A helical phenylalanine, with nonpolar and acidic residues around it, marked the site on the target, an HPt domain-containing protein from unclassified Gammaproteobacteria. The binder was a nanobody of 112 residues, numbered here sequentially rather than by an antibody scheme. However plausible, all structures and binding effects below were computed, not measured.

Target sequence: MINLNYLKTIFGDDQKEINEFLNLFVNSAQKSVQEIEQATQNKNVRLLKFQLHKLKGSAGNSGFVKLADVCQQAEDHIEQQDWTLIARDCLEIKNYILRLENEVAKKSIACS

Starting nanobody: EVQLVESGGGLVQAGGSLRLSCVASGIDIELNLMAWYRQPPGNERDWVATIFRTKTAYADSVKGRFTVSRDNAKNTLYLQMNSLEPEDTATYYCWDFLDEIWGQGTLVTVSS

Predicted structure:
Amino acid sequence: MINLNYLKTIFGDDQKEINEFLNLFVNSAQKSVQEIEQATQNKNVRLLKFQLHKLKGSAGNSGFVKLADVCQQAEDHIEQQDWTLIARDCLEIKNYILRLENEVAKKSIACS
Amino acid sequence: EVQLVESGGGLVQAGGSLRLSCVASGIDIELNLMAWYRQPPGNERDWVATIFRTKTAYADSVKGRFTVSRDNAKNTLYLQMNSLEPEDTATYYCWDFLDEIWGQGTLVTVSS
Repeated sequence: MINLNYLKTIFGDDQKEINEFLNLFVNSAQKSVQEIEQATQNKNVRLLKFQLHKLKGSAGNSGFVKLADVCQQAEDHIEQQDWTLIARDCLEIKNYILRLENEVAKKSIACS
Repeated sequence: EVQLVESGGGLVQAGGSLRLSCVASGIDIELNLMAWYRQPPGNERDWVATIFRTKTAYADSVKGRFTVSRDNAKNTLYLQMNSLEPEDTATYYCWDFLDEIWGQGTLVTVSS
């Protein structure tokens, strides 16, 4: 799930700082999920595109390639105005962030 | 709205010093990973330095000469540049790693 090679370039083997960074990312991503959910309910395209683009960028720069890909997929479905697919994408994003939060809290991802 | 504004660039003689500033708004610089990049004339943008919590990292070409720091009360990121060389001539950019936000840049010209 997490690409640790990218984090090692910045932090080396400093596991404490890697964990602090992962907590920062997860906290930011959860705020983005809340905004994405609200924007989807309100069909607020402008806000939805903004939040998806932001999350795609931060996920990509943090090495969460799969999450960035789902954000891109959601942006593509916005262009098609397919709200059923947008809702599925947003749920996939939310579930990814929930799993990541659990892995960070357990410290299990840092040992492998 | 996130905004980064760099300042402090200018013309300096080789061996001289400059301190660049990056004032941030819309984010809390203390809680984020921040970086400096530079783009020499006619070249690609190069990583210079990163700061996150207590961790700093530097490109080999600037180690020992440049120091990244921050003032959390002013929400400002700094780059202290010493022993400047003509090859340090570039536009210097402040960057928010998680949001992929760039400032507009500040030009540093080092004359021989």

That phenylalanine, target F21, initially met all three CDR loops. Each variant was made from the incumbent, the best nanobody up to that point, and compared with it.

## L31→F and F97→T

Binder L31 in CDR1 grazed target L24, while F97 in CDR3 rested against target F21 and N61. The bottom line on L31→F with F97→T was poorer predicted binding. No reliable pose emerged. Losing the ring at 97 was a plausible cause, though the two effects were not separated.

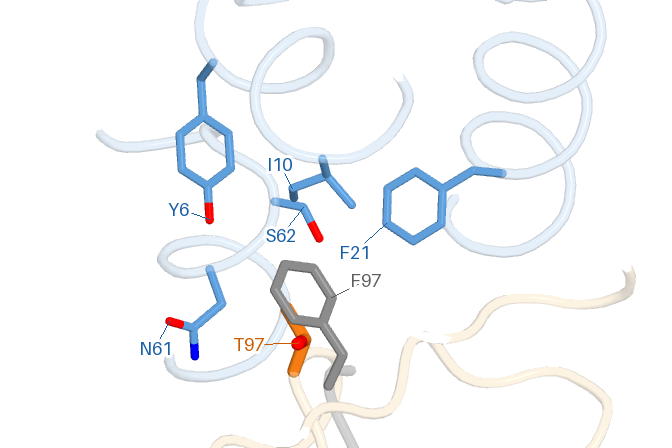
F97→T is shown near target I10, F21 and N61, with the old side chain gray, the new one orange and target residues blue. These views use one predicted model apiece and draw its polar contacts as dashes; the discussion ignores those that don't recur across predictions.

## F97→D

F97→D alone replaced the ring beside target F21 and N61 with a small acid. This variant was flagged for a predicted affinity loss. It could not be placed confidently, probably because a carboxylate is costly to bury against an aromatic surface.

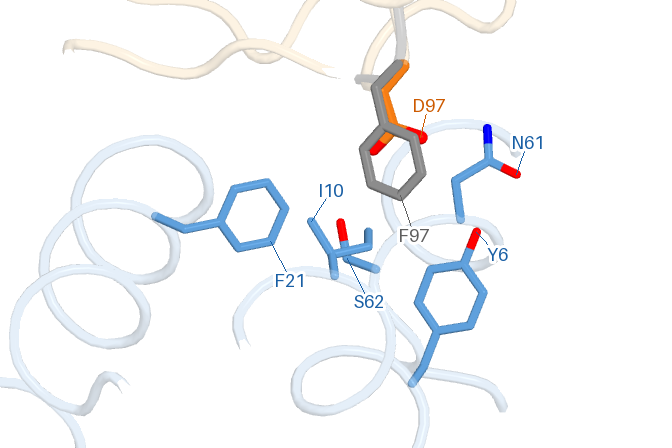
F97→D is laid onto the earlier design's pose, near target I10, F21 and N61.

## F52→Y and R53→K

In CDR2, F52 touched target F11, E20, F21 and L24. Binder R53 formed a salt bridge to target E17, touched E20 and lay near the like charge of K16. Predicted affinity after F52→Y and R53→K stood below the incumbent's. The pose was uncertain; either a hydroxyl in a largely nonpolar patch or lysine's different geometry might have been responsible.

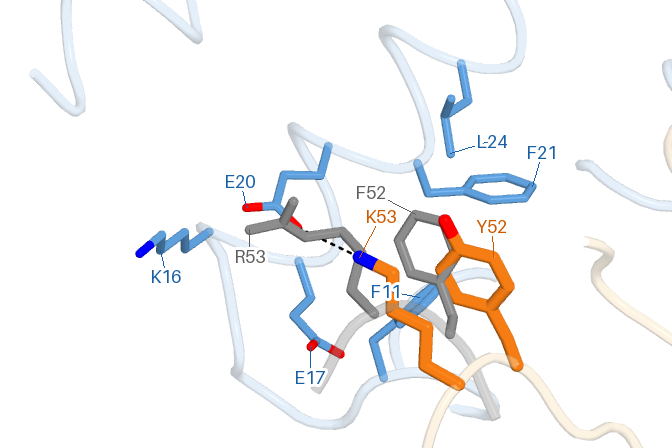
F52→Y and R53→K are shown with target F11, E17, E20, F21 and L24.

## R53→Q and D99→N

R53→Q and D99→N neutralized the binder's salt-bridge partners for target E17 and K54, respectively. The computed consequence for complex formation was a loss. No dependable structure resulted, but amides presumably could not replace the attraction of one or both charges.

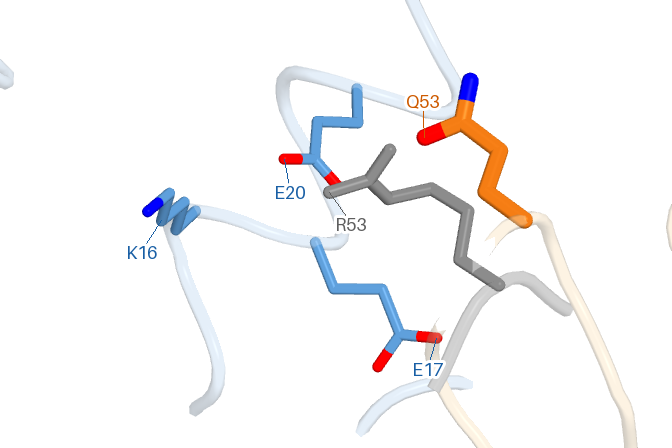
R53→Q is shown beside target K16, E17 and E20.

## L31→G and D99→E

L31→G removed the side chain that skimmed target L24, and D99→E lengthened the CDR3 acid paired with target K54. The bottom line was greatly improved predicted binding, and this variant replaced the starting design as incumbent.

Binder G31 still skimmed L24 and E99 kept the salt bridge, so these contacts did not explain the gain. Glycine may have freed CDR1 to adjust, or glutamate's reach may have let CDR3 settle better; neither was tried alone.

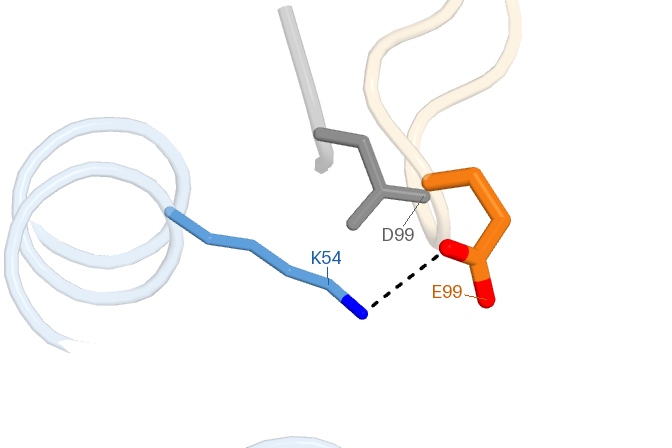
D99→E is shown opposite target K54.

## W95→F and F97→Y

In the new incumbent's CDR3, W95 brushed target N61, and F97 lay against target F21, L24, F25 and S58. W95→F with F97→Y drew a flag for a large predicted affinity loss. The complex could not be modelled with confidence. The smaller ring may have supported the loop less well, or the hydroxyl may have suited its nonpolar surroundings poorly.

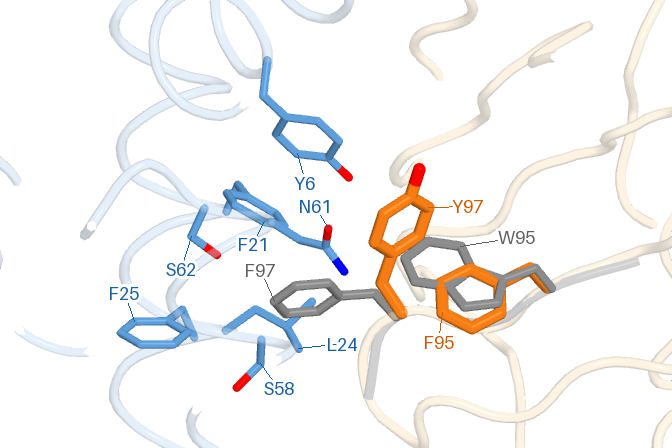
W95→F and F97→Y are laid onto the earlier design's pose, near target F21, L24, F25 and N61.

## T50→L

T50 in CDR2 sat against target I10. Modelled affinity after T50→L stood far below the incumbent's. No trustworthy pose was found, and leucine may simply have been too bulky for a close approach.

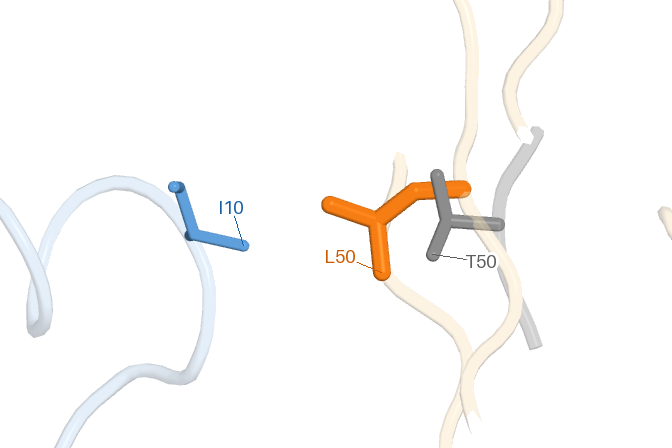
T50→L is shown next to target I10.

## K55→F

K55→F put a ring in place of the CDR2 lysine that leaned on target F11. The predicted consequence for binding was a large loss. Placement was uncertain, leaving no evidence of aromatic stacking. A flexible cation probably better suited the nearby target acids D14 and E17.

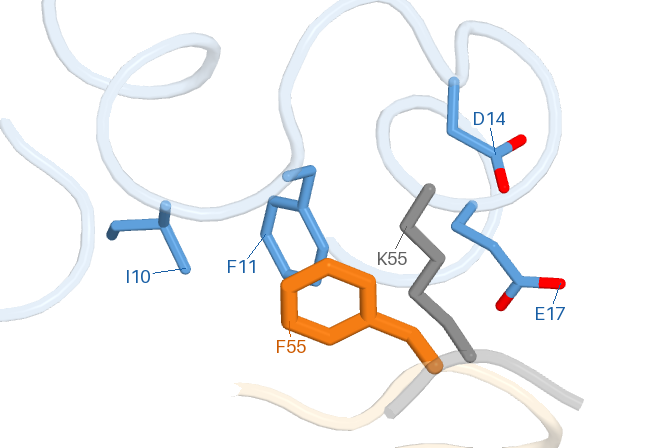
K55→F is shown with target I10, F11, D14 and E17.

## K55→I and A57→W

Binder K55 contacted target F11, and its CDR2 neighbour A57 contacted target I10. For K55→I with A57→W, the bottom line was much poorer predicted binding. No convincing pose appeared; lost charge, crowding by tryptophan or both could have contributed.

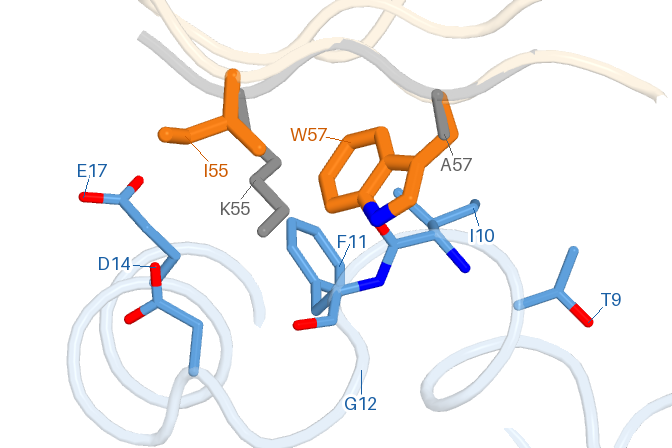
K55→I and A57→W are laid onto the earlier design's pose, near target I10, F11 and D14.

## L33→S

L33 in CDR1 pressed against target F21. L33→S was flagged for a steep drop in computed affinity. The binding mode was unresolved, but a small polar side chain likely made a poor cover for the target's ring.

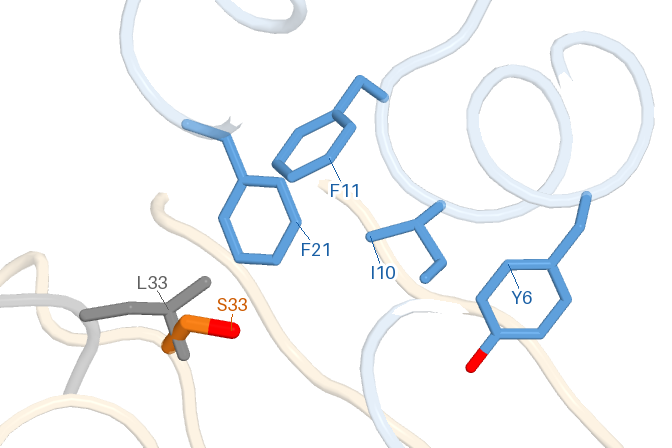
L33→S is shown with target Y6, I10, F11 and F21.

## L98→V

L98 in CDR3 met target L24. Expected affinity after L98→V fell far below the incumbent's. There was no reliable pose to inspect. Valine is also nonpolar, so its shorter reach or its branching near the backbone was the likelier problem.

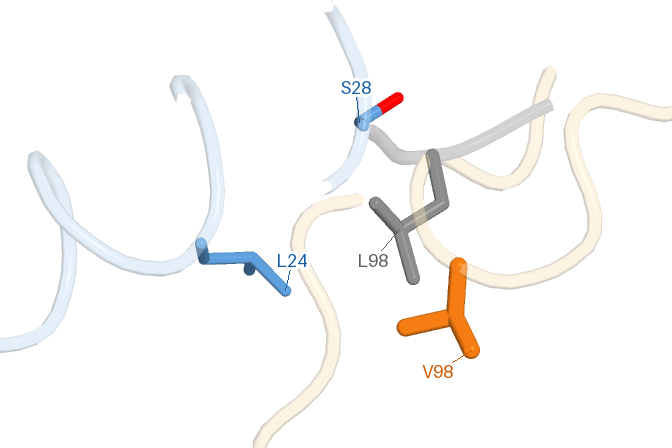
L98→V is shown beside target L24 and S28.

## E100→S

E100 in CDR3 lay against target G57 and S58 and hydrogen-bonded to the S58 backbone. The computed consequence of E100→S for complex formation was a gain, making this the incumbent, with G31 and E99 retained.

Binder S100 nestled against target K54, G57 and S58. A small, neutral side chain probably fitted closer to the helix, where glycine leaves the backbone exposed, without the cost of partly burying a charge.

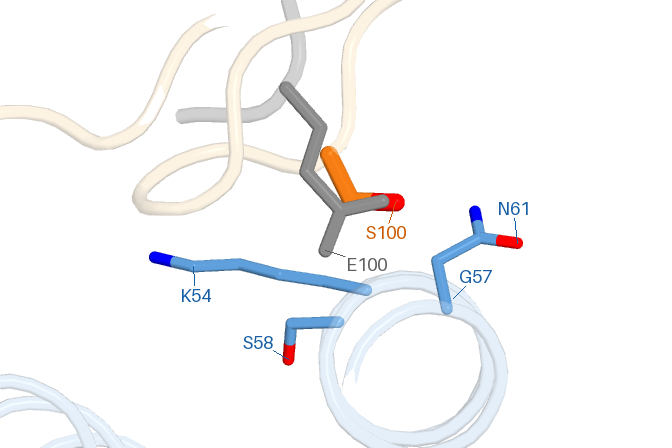
E100→S is shown with target K54, G57, S58 and N61.

## F52→L and T54→A

Binder F52 spanned target F11, E20, F21 and L24, whereas binder T54, also in CDR2, scarcely reached target E17. The bottom line on F52→L with T54→A was much weaker predicted binding. No pose was secure. The ring's broad contacts made its removal the likelier cause, though that was not isolated.

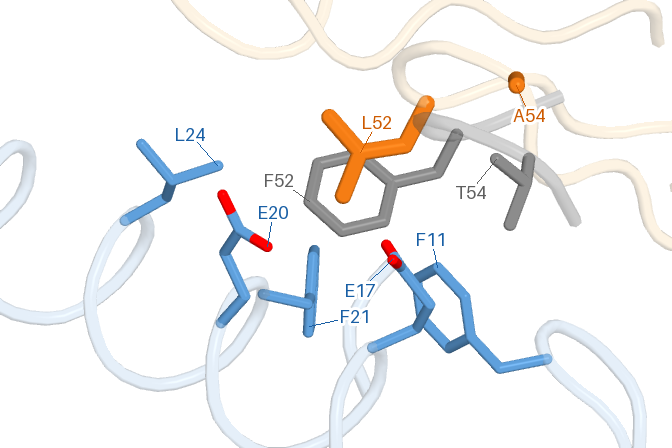
F52→L and T54→A are shown with target F11, E17, F21 and L24.

## F52→L and W95→T

F52→L again removed the ring facing target F11, E20, F21 and L24, while W95→T removed one now resting on target S58 and N61. The pair was flagged for a large modelled affinity loss. It gave no credible complex, possibly because too much aromatic packing surface had gone.

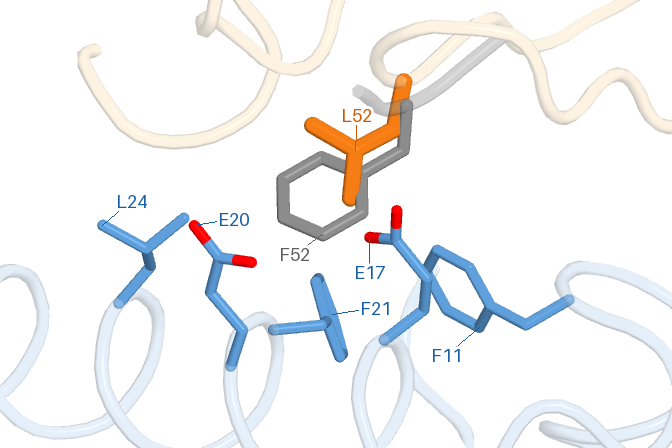
F52→L is shown among target F11, E20, F21 and L24.

## K55→F with S100 in place

Binder K55 now touched target F11, D14 and E17, forming a salt bridge with D14. Predicted affinity after K55→F stood far below the incumbent's. The pose was again uncertain, and the missing charge offered a likely explanation.

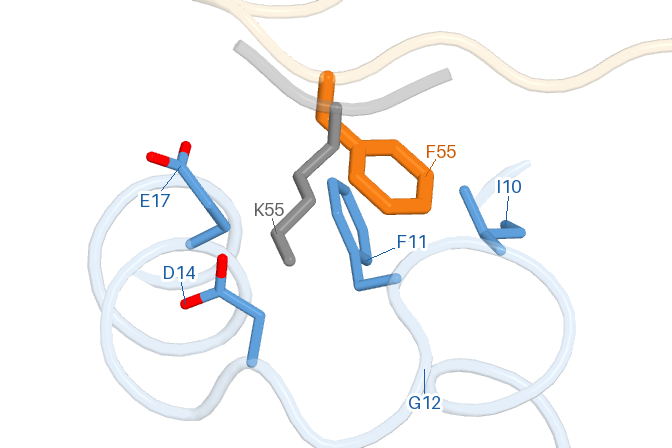
K55→F is shown near target F11, G12, D14 and E17.

## T50→L and K55→F

T50→L and K55→F together altered the binder's contact with target I10 and its salt bridge to target D14. The predicted consequence for binding was a loss.

Binder L50 only grazed I10, and F55 touched target F11 and E17 without the bridge. Binder W47, A57 and S100 lost contact with target T9, I10 and G57, respectively, suggesting a shifted interface. The contacts did not explain why the pair suffered less than K55→F alone.

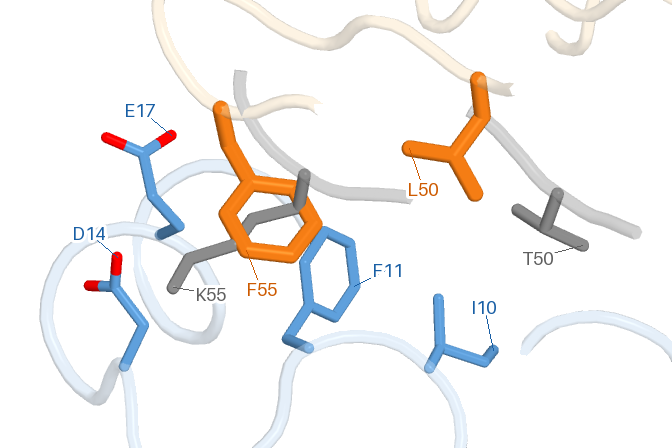
T50→L and K55→F are shown with target I10, F11, D14 and E17.

## T50→L with S100 in place

T50→L alone replaced the threonine that still sat on target I10. The bottom line was far poorer computed binding. No dependable pose emerged; as before, there may have been too little room for leucine.

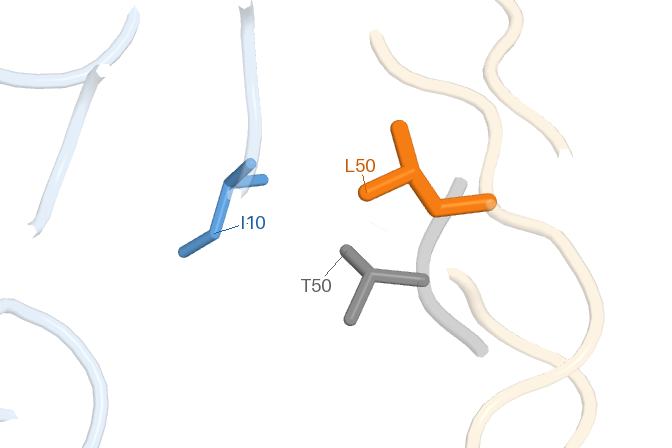
T50→L is shown facing target I10.

## L33→P

L33→P put proline in place of the CDR1 leucine touching target F21. The variant was flagged for a predicted affinity gain and became the incumbent.

Binder P33 contacted both target F11 and F21. Binder T50 and A57 also reached F11, and T50 gained a hydrogen bond to the target I10 backbone. In exchange, binder R53 lost its bridge to target E17 and its packing against E20, and binder K55 left F11. Unlike serine, proline offered a compact nonpolar ring, which may have stiffened the loop and let the aromatic patch sit closer.

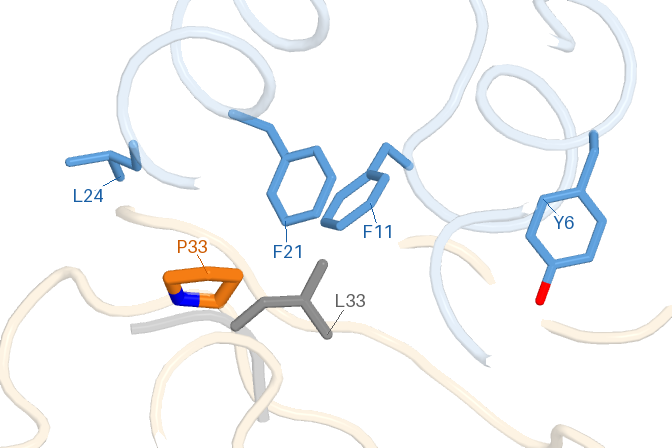
L33→P is shown with target Y6, F11, F21 and L24.

## K55→F with P33 in place

Binder K55 retained its salt bridge to target D14 and its contact with E17. Modelled affinity after K55→F stood far below the incumbent's. F55 touched target F11 and E17, but regaining F11 apparently could not compensate for losing the charge.

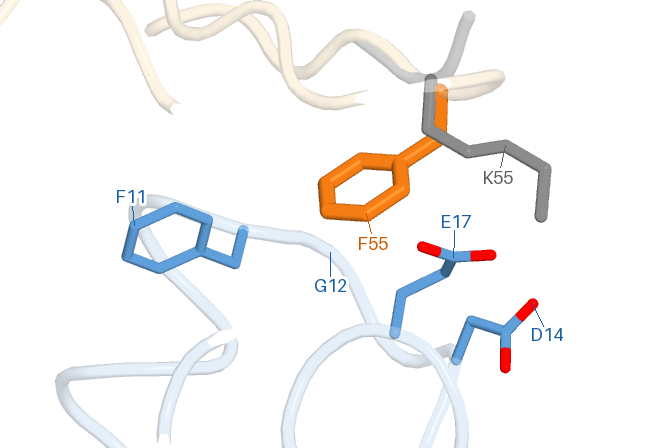
K55→F is shown beside target F11, G12, D14 and E17.

## The resulting design

The best design carried L31→G, L33→P, D99→E and E100→S. It was predicted to bind far better than the starting nanobody, through a confidently modelled interface.

Final nanobody: EVQLVESGGGLVQAGGSLRLSCVASGIDIEGNPMAWYRQPPGNERDWVATIFRTKTAYADSVKGRFTVSRDNAKNTLYLQMNSLEPEDTATYYCWDFLESIWGQGTLVTVSS

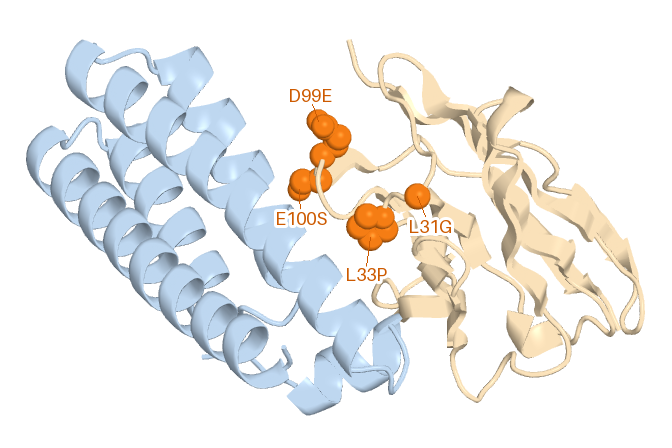
The whole final complex is shown with the target pale blue, the binder pale orange and the side chains that differ from the start as orange spheres.

The predictions favored nonpolar cover for target I10, F11, F21 and L24, supplied by binder phenylalanines at 52 and 97, proline at 33 and leucine at 98. Beside these, binder W47 in the framework met target T9 and I10, A57 met target F11, and the compact T50 hydrogen-bonded to the I10 backbone. Binder W95 rested on target G57 and N61, and the small, polar S100 hydrogen-bonded to the backbone of target K54 and S58.

Around this core, the predictions favored complementary charges: binder K55 with target D14, R53 with target E20 in the final model, and E99 with target K54. They disfavored small polar or acidic residues facing F21, leucine at 50, valine at 98 and, repeatedly, a hydrophobic replacement for K55. Preferences at binder positions 31, 52, 53, 54, 57, 95 and 99 were less certain, since those changed only in pairs.